User: What chemical problem does this site on a bacterial DsrE/DsrF-like family protein pose for a nanobody?

Model: It mixes greasy side chains, charged groups and exposed backbone across helices, strands and loops. A binder has to cover nonpolar surface while finding partners for the polar groups it buries. All structures here are computed, so read every effect on binding as a prediction, not a measurement.

User: The target is: MKVAYVISSDNSRTILRDMIVPQMEAEGHGADVLGMFFVFDNTYLLLKDTDLGERLQKLHDKTGMIILACDQCVFEREIQDKIIPGASIGCFPVLYGCLENAELDQVITL

The starting nanobody, numbered sequentially along its chain, is: QVQLVESGGGLVQTGGSLRLSCAASGRTDDAYIMGWFRQAPGKEREFVSSIYVKSGRAFYANSVKGRFTISRDNAKNTVYLQMNSLKAEDTAVYYCAATTENIVLWFSPEEYDYWGQGTQVTVSS

Computed backbone of the complex, before any changes:
Amino acid sequence: MKVAYVISSDNSRTILRDMIVPQMEAEGHGADVLGMFFVFDNTYLLLKDTDLGERLQKLHDKTGMIILACDQCVFEREIQDKIIPGASIGCFPVLYGCLENAELDQVITL
Amino acid sequence: QVQLVESGGGLVQTGGSLRLSCAASGRTDDAYIMGWFRQAPGKEREFVSSIYVKSGRAFYANSVKGRFTISRDNAKNTVYLQMNSLKAEDTAVYYCAATTENIVLWFSPEEYDYWGQGTQVTVSS
């Protein structure tokens, strides 16, 4: 099953940190994660030199998982130069382009 | 500063197979994604396949899924496109492309900074 995640709520941080990311690291998540799209304060999860940010970078390197951060959210927070290099900054049309051109079964909003 | 050299094109019958190779040279240490595009006469250049060099995650145009396979040999900085069950509509000049940047629009030729000279693939009935 091929999925993409939209990381949008406060609870998404806990789900990623404690459930999805550890499961992916252990190869036990059970889904092929094409990508994750981060909006609002969840863009802070992509900061360099943080535990979760560096783990997401390693997952990107290992699996080719796309990491996309909302450009408005990143710029408002002034972190565009502080996020992991495995993350791209883009708007909703970029997300739509990825979704249209990928084989996906589900988009799951967290 | 990255140079791409394609090989493996040629003439083949419908239903046949070809394997294209694209060797990267020059400053090769940082190719992030490599891929294949094709252009038939009178048509726009179209996406065929791409591969993230580090992870091996690959993408395919719908028209080639199940028939074409992209693969990589990172020790040689080379990607391959195995083309099976070739059809007349696969006739085109095939271009290797690469970029050193992390991109998410793998299907868009504008995202790729480096291009090969192209190799002709002709599928005859």
């Amino acid at each position: 099953m091929k999925v993409a995640y939209v990381i949008s709520s406060d609870n998404s941080r806990t789900i990623l940190r404690d459930m999805i990311v550890p499961q992916m690291e252990a190869e036990g998540h059970g889904a092929d994660v094409l990508g994750m799209f981060f909006v609002f304060d969840n863009t802070y999860l992509l900061l360099k030199d943080t535990d979760l940010g560096e783990r997401l970078q390693k997952l990107h390197d290992k699996t080719g998982m796309i990491i996309l951060a909302c450009d408005q959210c990143v710029f408002e927070r002034e972190i565009q130069d502080k996020i992991i290099p495995g993350a791209s900054i883009g708007c909703f049309p970029v997300l739509y382009g990825c979704l249209e051109n990928a084989e996906l079964d589900q988009v799951i909003t967290l | 500063q990255v140079q791409l050299v394609e090989s493996g094109g040629g003439l083949v019958q419908t239903g046949g197979s070809l394997r294209l190779s694209c060797a990267a040279s020059g400053r090769t240490d940082d190719a992030y994604i490599m891929g294949w595009f094709r252009q038939a006469p009178g048509k726009e250049r179209e996406f065929v396949s791409s591969i993230y060099v580090k992870s091996g995650r690959a993408f395919y145009a719908n028209s080639v899924k199940g028939r074409f396979t992209i693969s990589r040999d990172n020790a040689k900085n080379t990607v391959y496109l195995q083309m099976n069950s070739l059809k007349a509509e696969d006739t085109a000049v095939y271009y290797c492309a690469a970029t050193t940047e992390n991109i998410v629009l793998w299907f868009s030729p504008e995202e790729y900074d480096y291009w090969g000279q192209g190799t002709q693939v002709t599928v005859s009935s």

How do they meet?

Model: The nanobody's CDR3 lays V104, L105, W106 and F107 against target I66, V94, G97, C98 and N101. In CDR2, K54 and R57 form salt bridges with target D61 and D32. CDR1's Y32 meets target H60, and framework K65 pairs with target E103.

User: The first trial makes A31->S in CDR1, S55->A in CDR2 and W106->Y in CDR3. What happens?

Model: The variant is predicted to bind more weakly than the start. Position 31 makes no steady contact either way, but A55 loses serine's hydrogen bond to the target's G64 backbone. Y106 gains a hydrogen bond to the target's C98 backbone while giving up packing on I66 and A102. The nanobody's K54 salt bridge also goes, and no single mutation can be blamed.

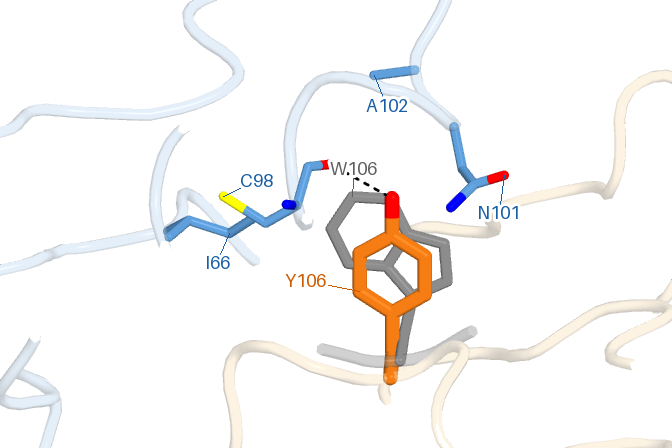
W106->Y near target I66, C98, N101 and A102, with the old side chain gray, the new one orange and the target's residues blue. In every panel, a dashed line is a polar contact in that particular model; the text follows the consensus of the predictions, so the two can differ.

User: What about K54->R with F59->V, both in CDR2?

Model: That pair is far less likely to bind, by the model, which finds no reliable placement. K54 pairs with target D61, and F59 rests on target L34. Arginine keeps the charge in a different shape, and valine may be too short to reach L34.

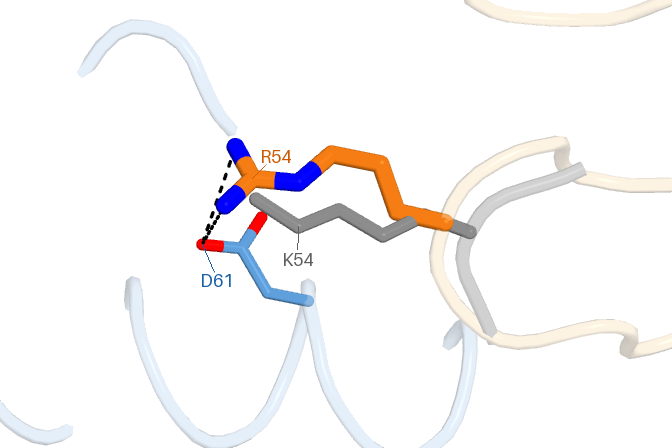
K54->R beside target D61.

User: And T99->V in CDR3?

Model: It is computed to be unfavorable. Neither residue steadily touches the target, so any effect is probably indirect. Elsewhere, the nanobody's R57 loses hydrogen bonds to the target backbone at V33 and G64, although V104 gains some packing.

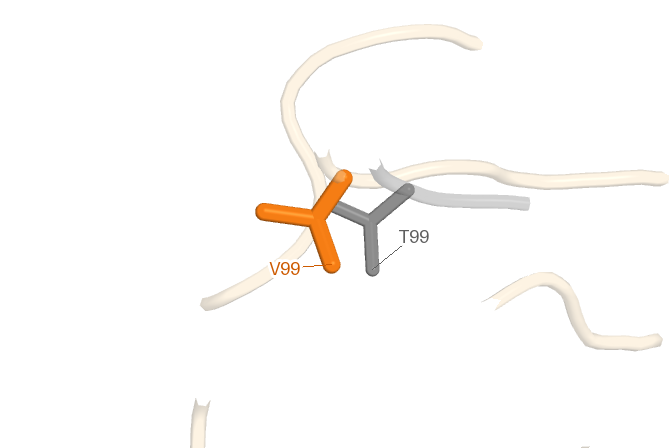
T99->V, with no target residue near enough to draw.

User: How does I103->V, also in CDR3, fare?

Model: It is expected to hurt, so the start remains the current lead. I103 has no steady contact, and valine only grazes target S88. The nanobody's F59 leaves target L34 and R57 loses its bond to target V33, perhaps through a shift in the whole fit.

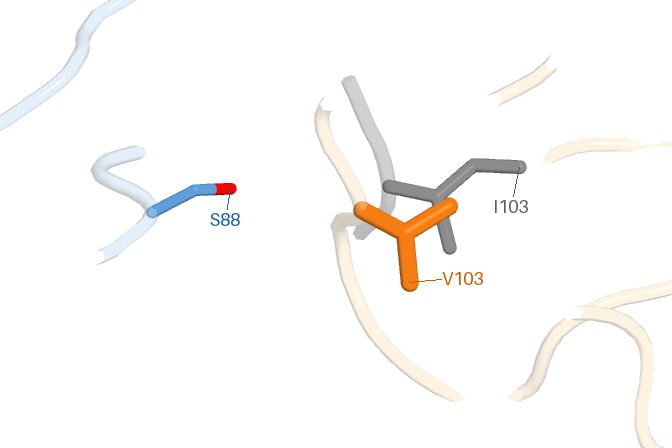
I103->V near target S88.

User: Suppose I103->V comes with E101->K and N102->P?

Model: This combination is predicted to bind more tightly and becomes the current lead. P102 trades asparagine's hydrogen bonds to the target's P85 and G86 backbone for packing on G86. Position 101 stays out of steady contact, and V103 brushes target I66 and S88. The nanobody's V104 gains target V94, and L105 gains C98. Proline restricts the backbone and may help shape the loop, but the credit belongs to the set.

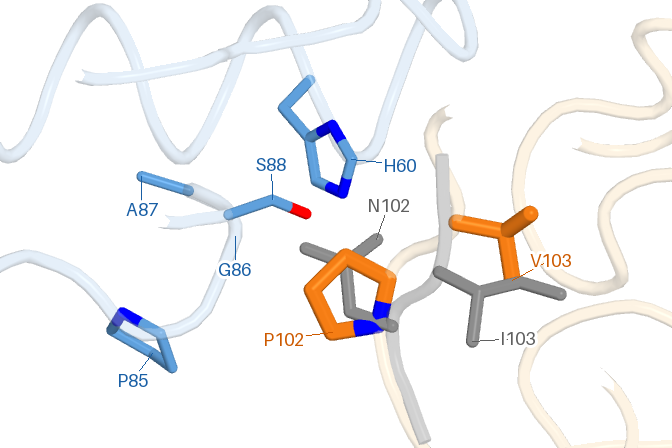
N102->P and I103->V with target H60 and P85 through S88.

User: On that lead, what does W106->S do?

Model: It is expected to be a much weaker binder, with no dependable pose. The tryptophan covers target I66, N101 and A102, a span that small, polar serine presumably leaves bare.

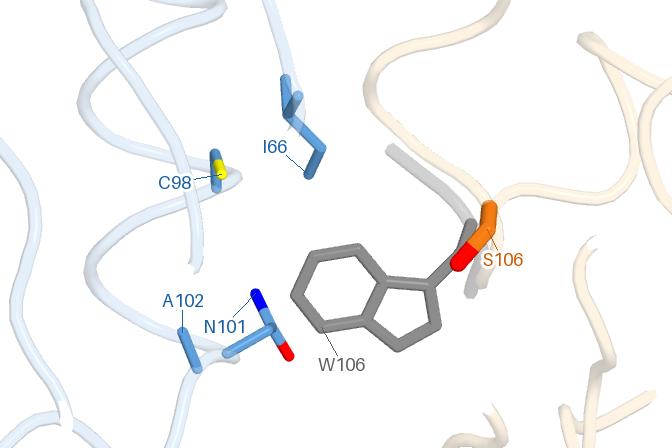
W106->S overlaid on the earlier pose, with target I66, C98, N101 and A102.

User: What about P102->Q?

Model: It is computed to be strongly unfavorable. Glutamine replaces packing on target G86 with hydrogen bonds to target S88 and the A87 backbone, while the nanobody's Y32, Y52 and S55 lose contacts. Proline's shape may matter more here than added hydrogen bonds.

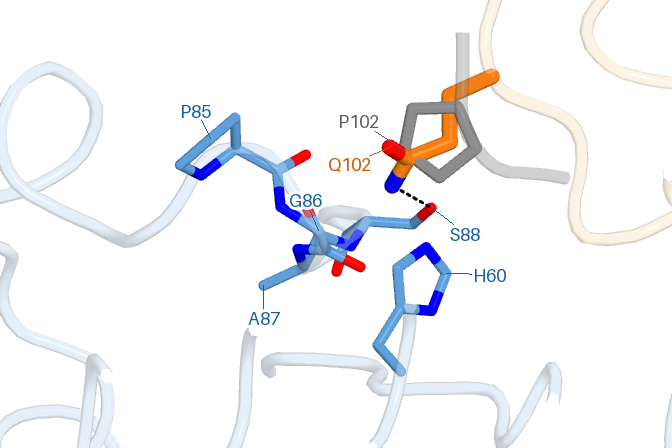
P102->Q with target H60 and P85 through S88.

User: And R57->D in CDR2?

Model: The model makes this much less likely to bind and cannot settle on a complex. R57 pairs with target D32 and donates hydrogen bonds to the V33 and T63 backbone. Aspartate cannot donate those bonds and would probably repel D32.

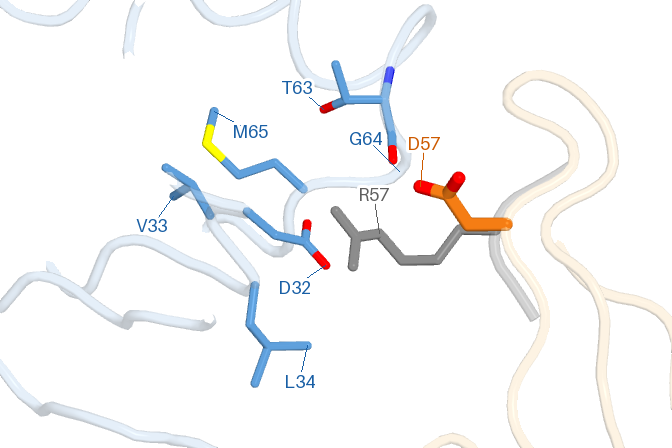
R57->D overlaid on the earlier pose, with target D32 through L34 and T63 through M65.

User: How about Y32->E in CDR1 with S55->V in CDR2?

Model: Together they are expected to hurt. E32 keeps a hydrogen bond to target H60 but lacks the ring that packed there. V55 touches target K62 and T63, yet has no hydroxyl to bond with the G64 backbone. The nanobody's K54 also loses its salt bridge.

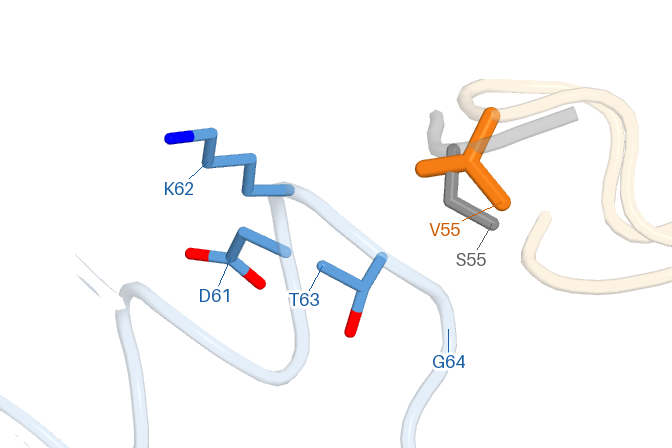
S55->V beside target D61 through G64.

User: What do V104->I and W106->Y do together?

Model: Binding is predicted to be far weaker, and no convincing pose emerges. V104 sits among target I66, L68, V94 and C98, with W106 alongside. Enlarging one while shrinking the other may spoil their joint fit.

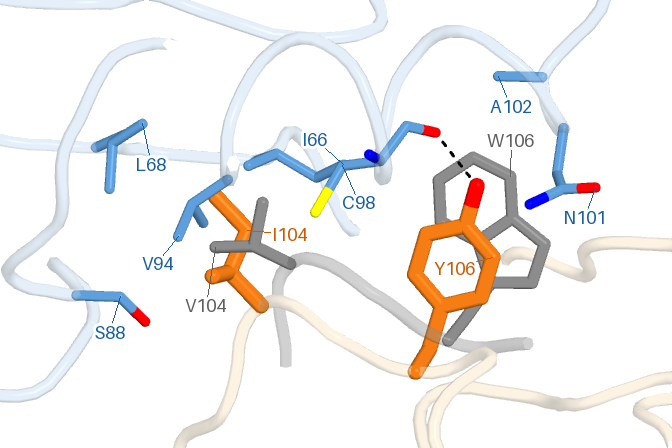
V104->I and W106->Y with target I66, L68, S88, V94, C98, N101 and A102.

User: And Y52->E in CDR2 with L105->P in CDR3?

Model: This pair is computed to be highly unfavorable, leaving the binding position uncertain. Y52 rests on target G64, and L105 on target V94, G97 and C98. Glutamate brings charge where a ring packed, and proline shortens the side chain and constrains the loop. Either could be responsible.

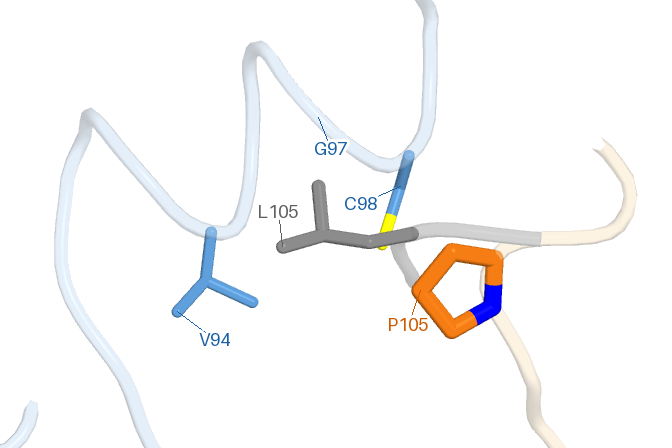
L105->P beside target V94, G97 and C98.

User: What happens with W106->L?

Model: The variant is far less likely to bind, by the model, and has no trustworthy pose. Leucine is greasy, so nonpolar character alone seems insufficient. Covering target I66, N101 and A102 probably takes tryptophan's broad, flat rings.

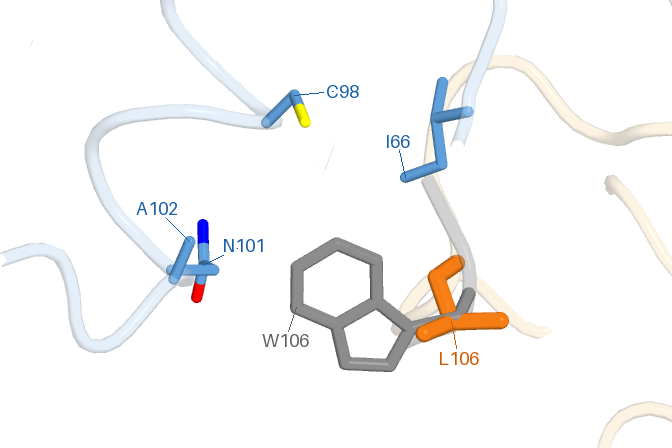
W106->L overlaid on the earlier pose, with target I66, C98, N101 and A102.

User: What about I33->A in CDR1 together with T99->V?

Model: This is expected to be a stronger binder and takes over as the current lead. Neither position steadily contacts the target before or after, but the nanobody's Y52 gains packing on target I66, and R57 on L34. The loops may settle differently. T99->V alone was unfavorable on the starting design, so its effect may depend on its surroundings.

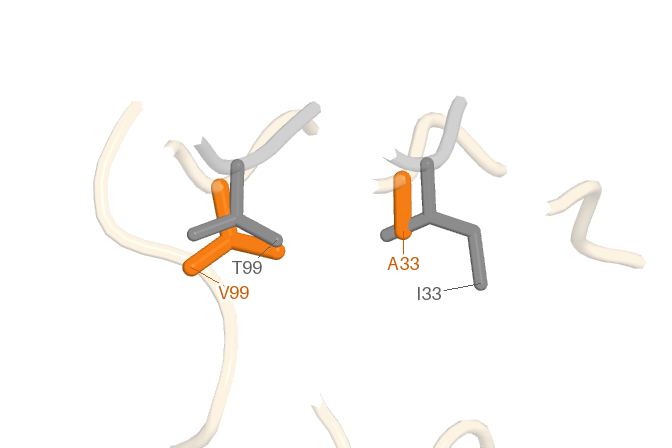
I33->A and T99->V, with no target residue near enough to draw.

User: From there, what do Y52->E and L105->G do?

Model: They are predicted to weaken binding greatly, with no clear docking arrangement. Y52 now packs on target G64 and I66, where a charge may fit poorly. Glycine removes the side chain covering target V94, G97 and C98. Again the effects cannot be separated.

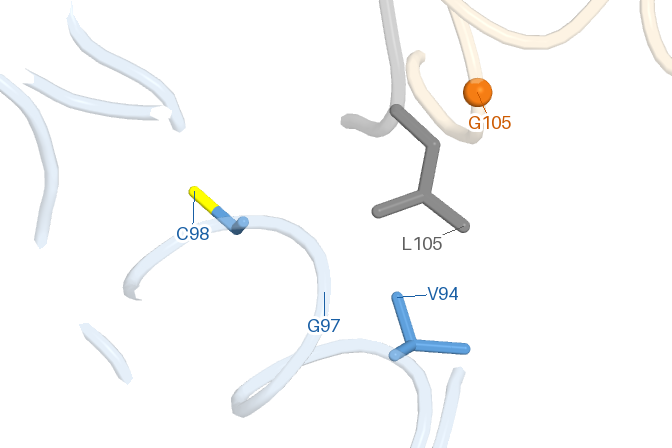
L105->G overlaid on the earlier pose, with target V94, G97 and C98.

User: And S55->R, F59->L and W106->F as a set?

Model: The set is expected to hurt badly, and the model cannot place it with confidence. Arginine may crowd the spot where S55 bonds to the target's G64 backbone. The other mutations shrink the side chains lying on target L34 and on I66, C98, N101 and A102.

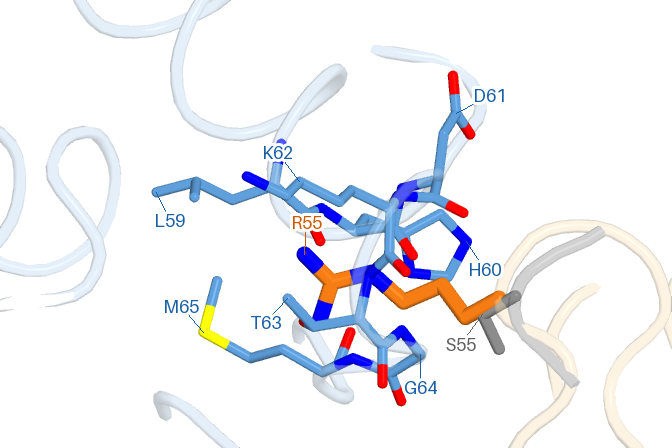
S55->R overlaid on the earlier pose, with target L59 through M65.

User: How does Y52->H fare?

Model: It is computed to be favorable and becomes the current lead. Tyrosine packed on target G64 and I66. Histidine gives up I66, keeps G64, packs on H60 and D61, and hydrogen bonds to H60. A compact ring with polar nitrogens seems to suit this polar helix end.

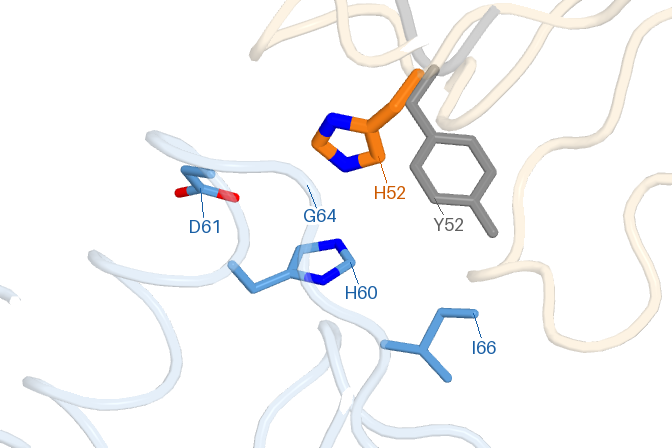
Y52->H with target H60, D61, G64 and I66.

User: What about V103->T with L105->R in CDR3?

Model: That variant is expected to be a far weaker binder. T103 only skims target S88. R105 hardly reaches target V94, where leucine covered V94, G97 and C98, and the nanobody's H52 loses its hydrogen bond. Charge on that nonpolar patch is a plausible cause, though the threonine may contribute.

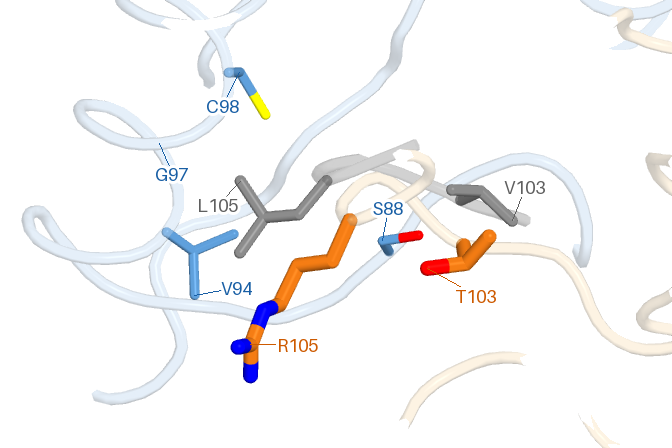
L105->R and V103->T with target S88, V94, G97 and C98.

User: And V104->I by itself?

Model: It is predicted to bind much more weakly. Isoleucine keeps valine's contacts with target I66, L68, V94 and C98 and adds S88. However, the nanobody's H52 and P102 lose hydrogen bonds to target H60 and S88, and L105 leaves C98. The extra carbon may push its neighbors out of place.

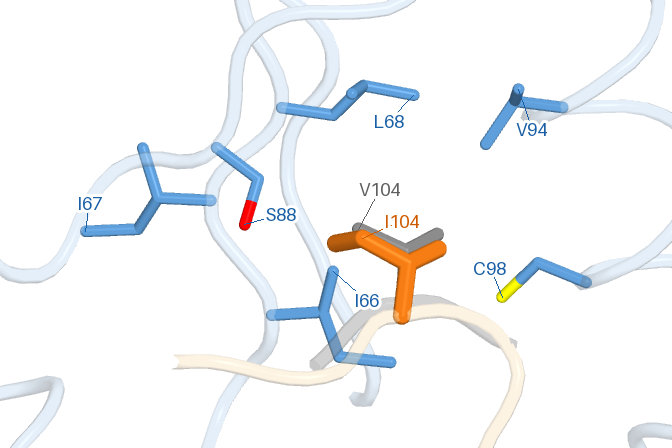
V104->I with target I66 through L68, S88, V94 and C98.

User: Which design comes out best overall?

Model: The lead carrying I33->A, Y52->H, T99->V, E101->K, N102->P and I103->V. It is predicted to bind far more tightly than the start, with a confidently modelled interface.

Its sequence is: QVQLVESGGGLVQTGGSLRLSCAASGRTDDAYAMGWFRQAPGKEREFVSSIHVKSGRAFYANSVKGRFTISRDNAKNTVYLQMNSLKAEDTAVYYCAAVTKPVVLWFSPEEYDYWGQGTQVTVSS

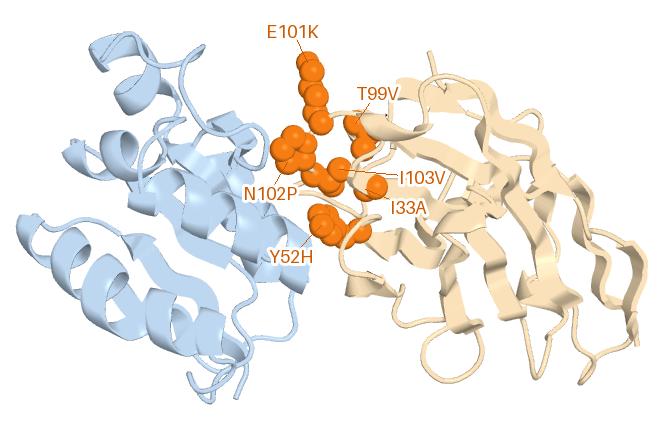
The final complex, with the target pale blue, the nanobody pale orange and side chains that differ from the start as orange spheres.

User: So what does this target want from a binder?

Model: The predictions favor a closely fitted nonpolar CDR3. That means valine at 104 against target I66, L68, V94 and C98, and tryptophan at 106 across I66, N101 and A102. Proline is preferred to glutamine at 102. Leucine at 105 covers the target's V94 to C98 stretch, though it was only changed alongside other positions, and F107 lies nearby, untested.

In CDR2 they favor polar partners: histidine at 52 for target H60, and arginine at 57 for target D32 and nearby backbone. The nanobody's K54, S55 and F59 are worth keeping for target D61, G64 and L34, on the weaker evidence of combined mutations.

They argue against an acid at 57, extra bulk at 104 and smaller side chains at 106, and less directly against charge at 52 or 105. An added contact is worth little if it disturbs the rest of the fit.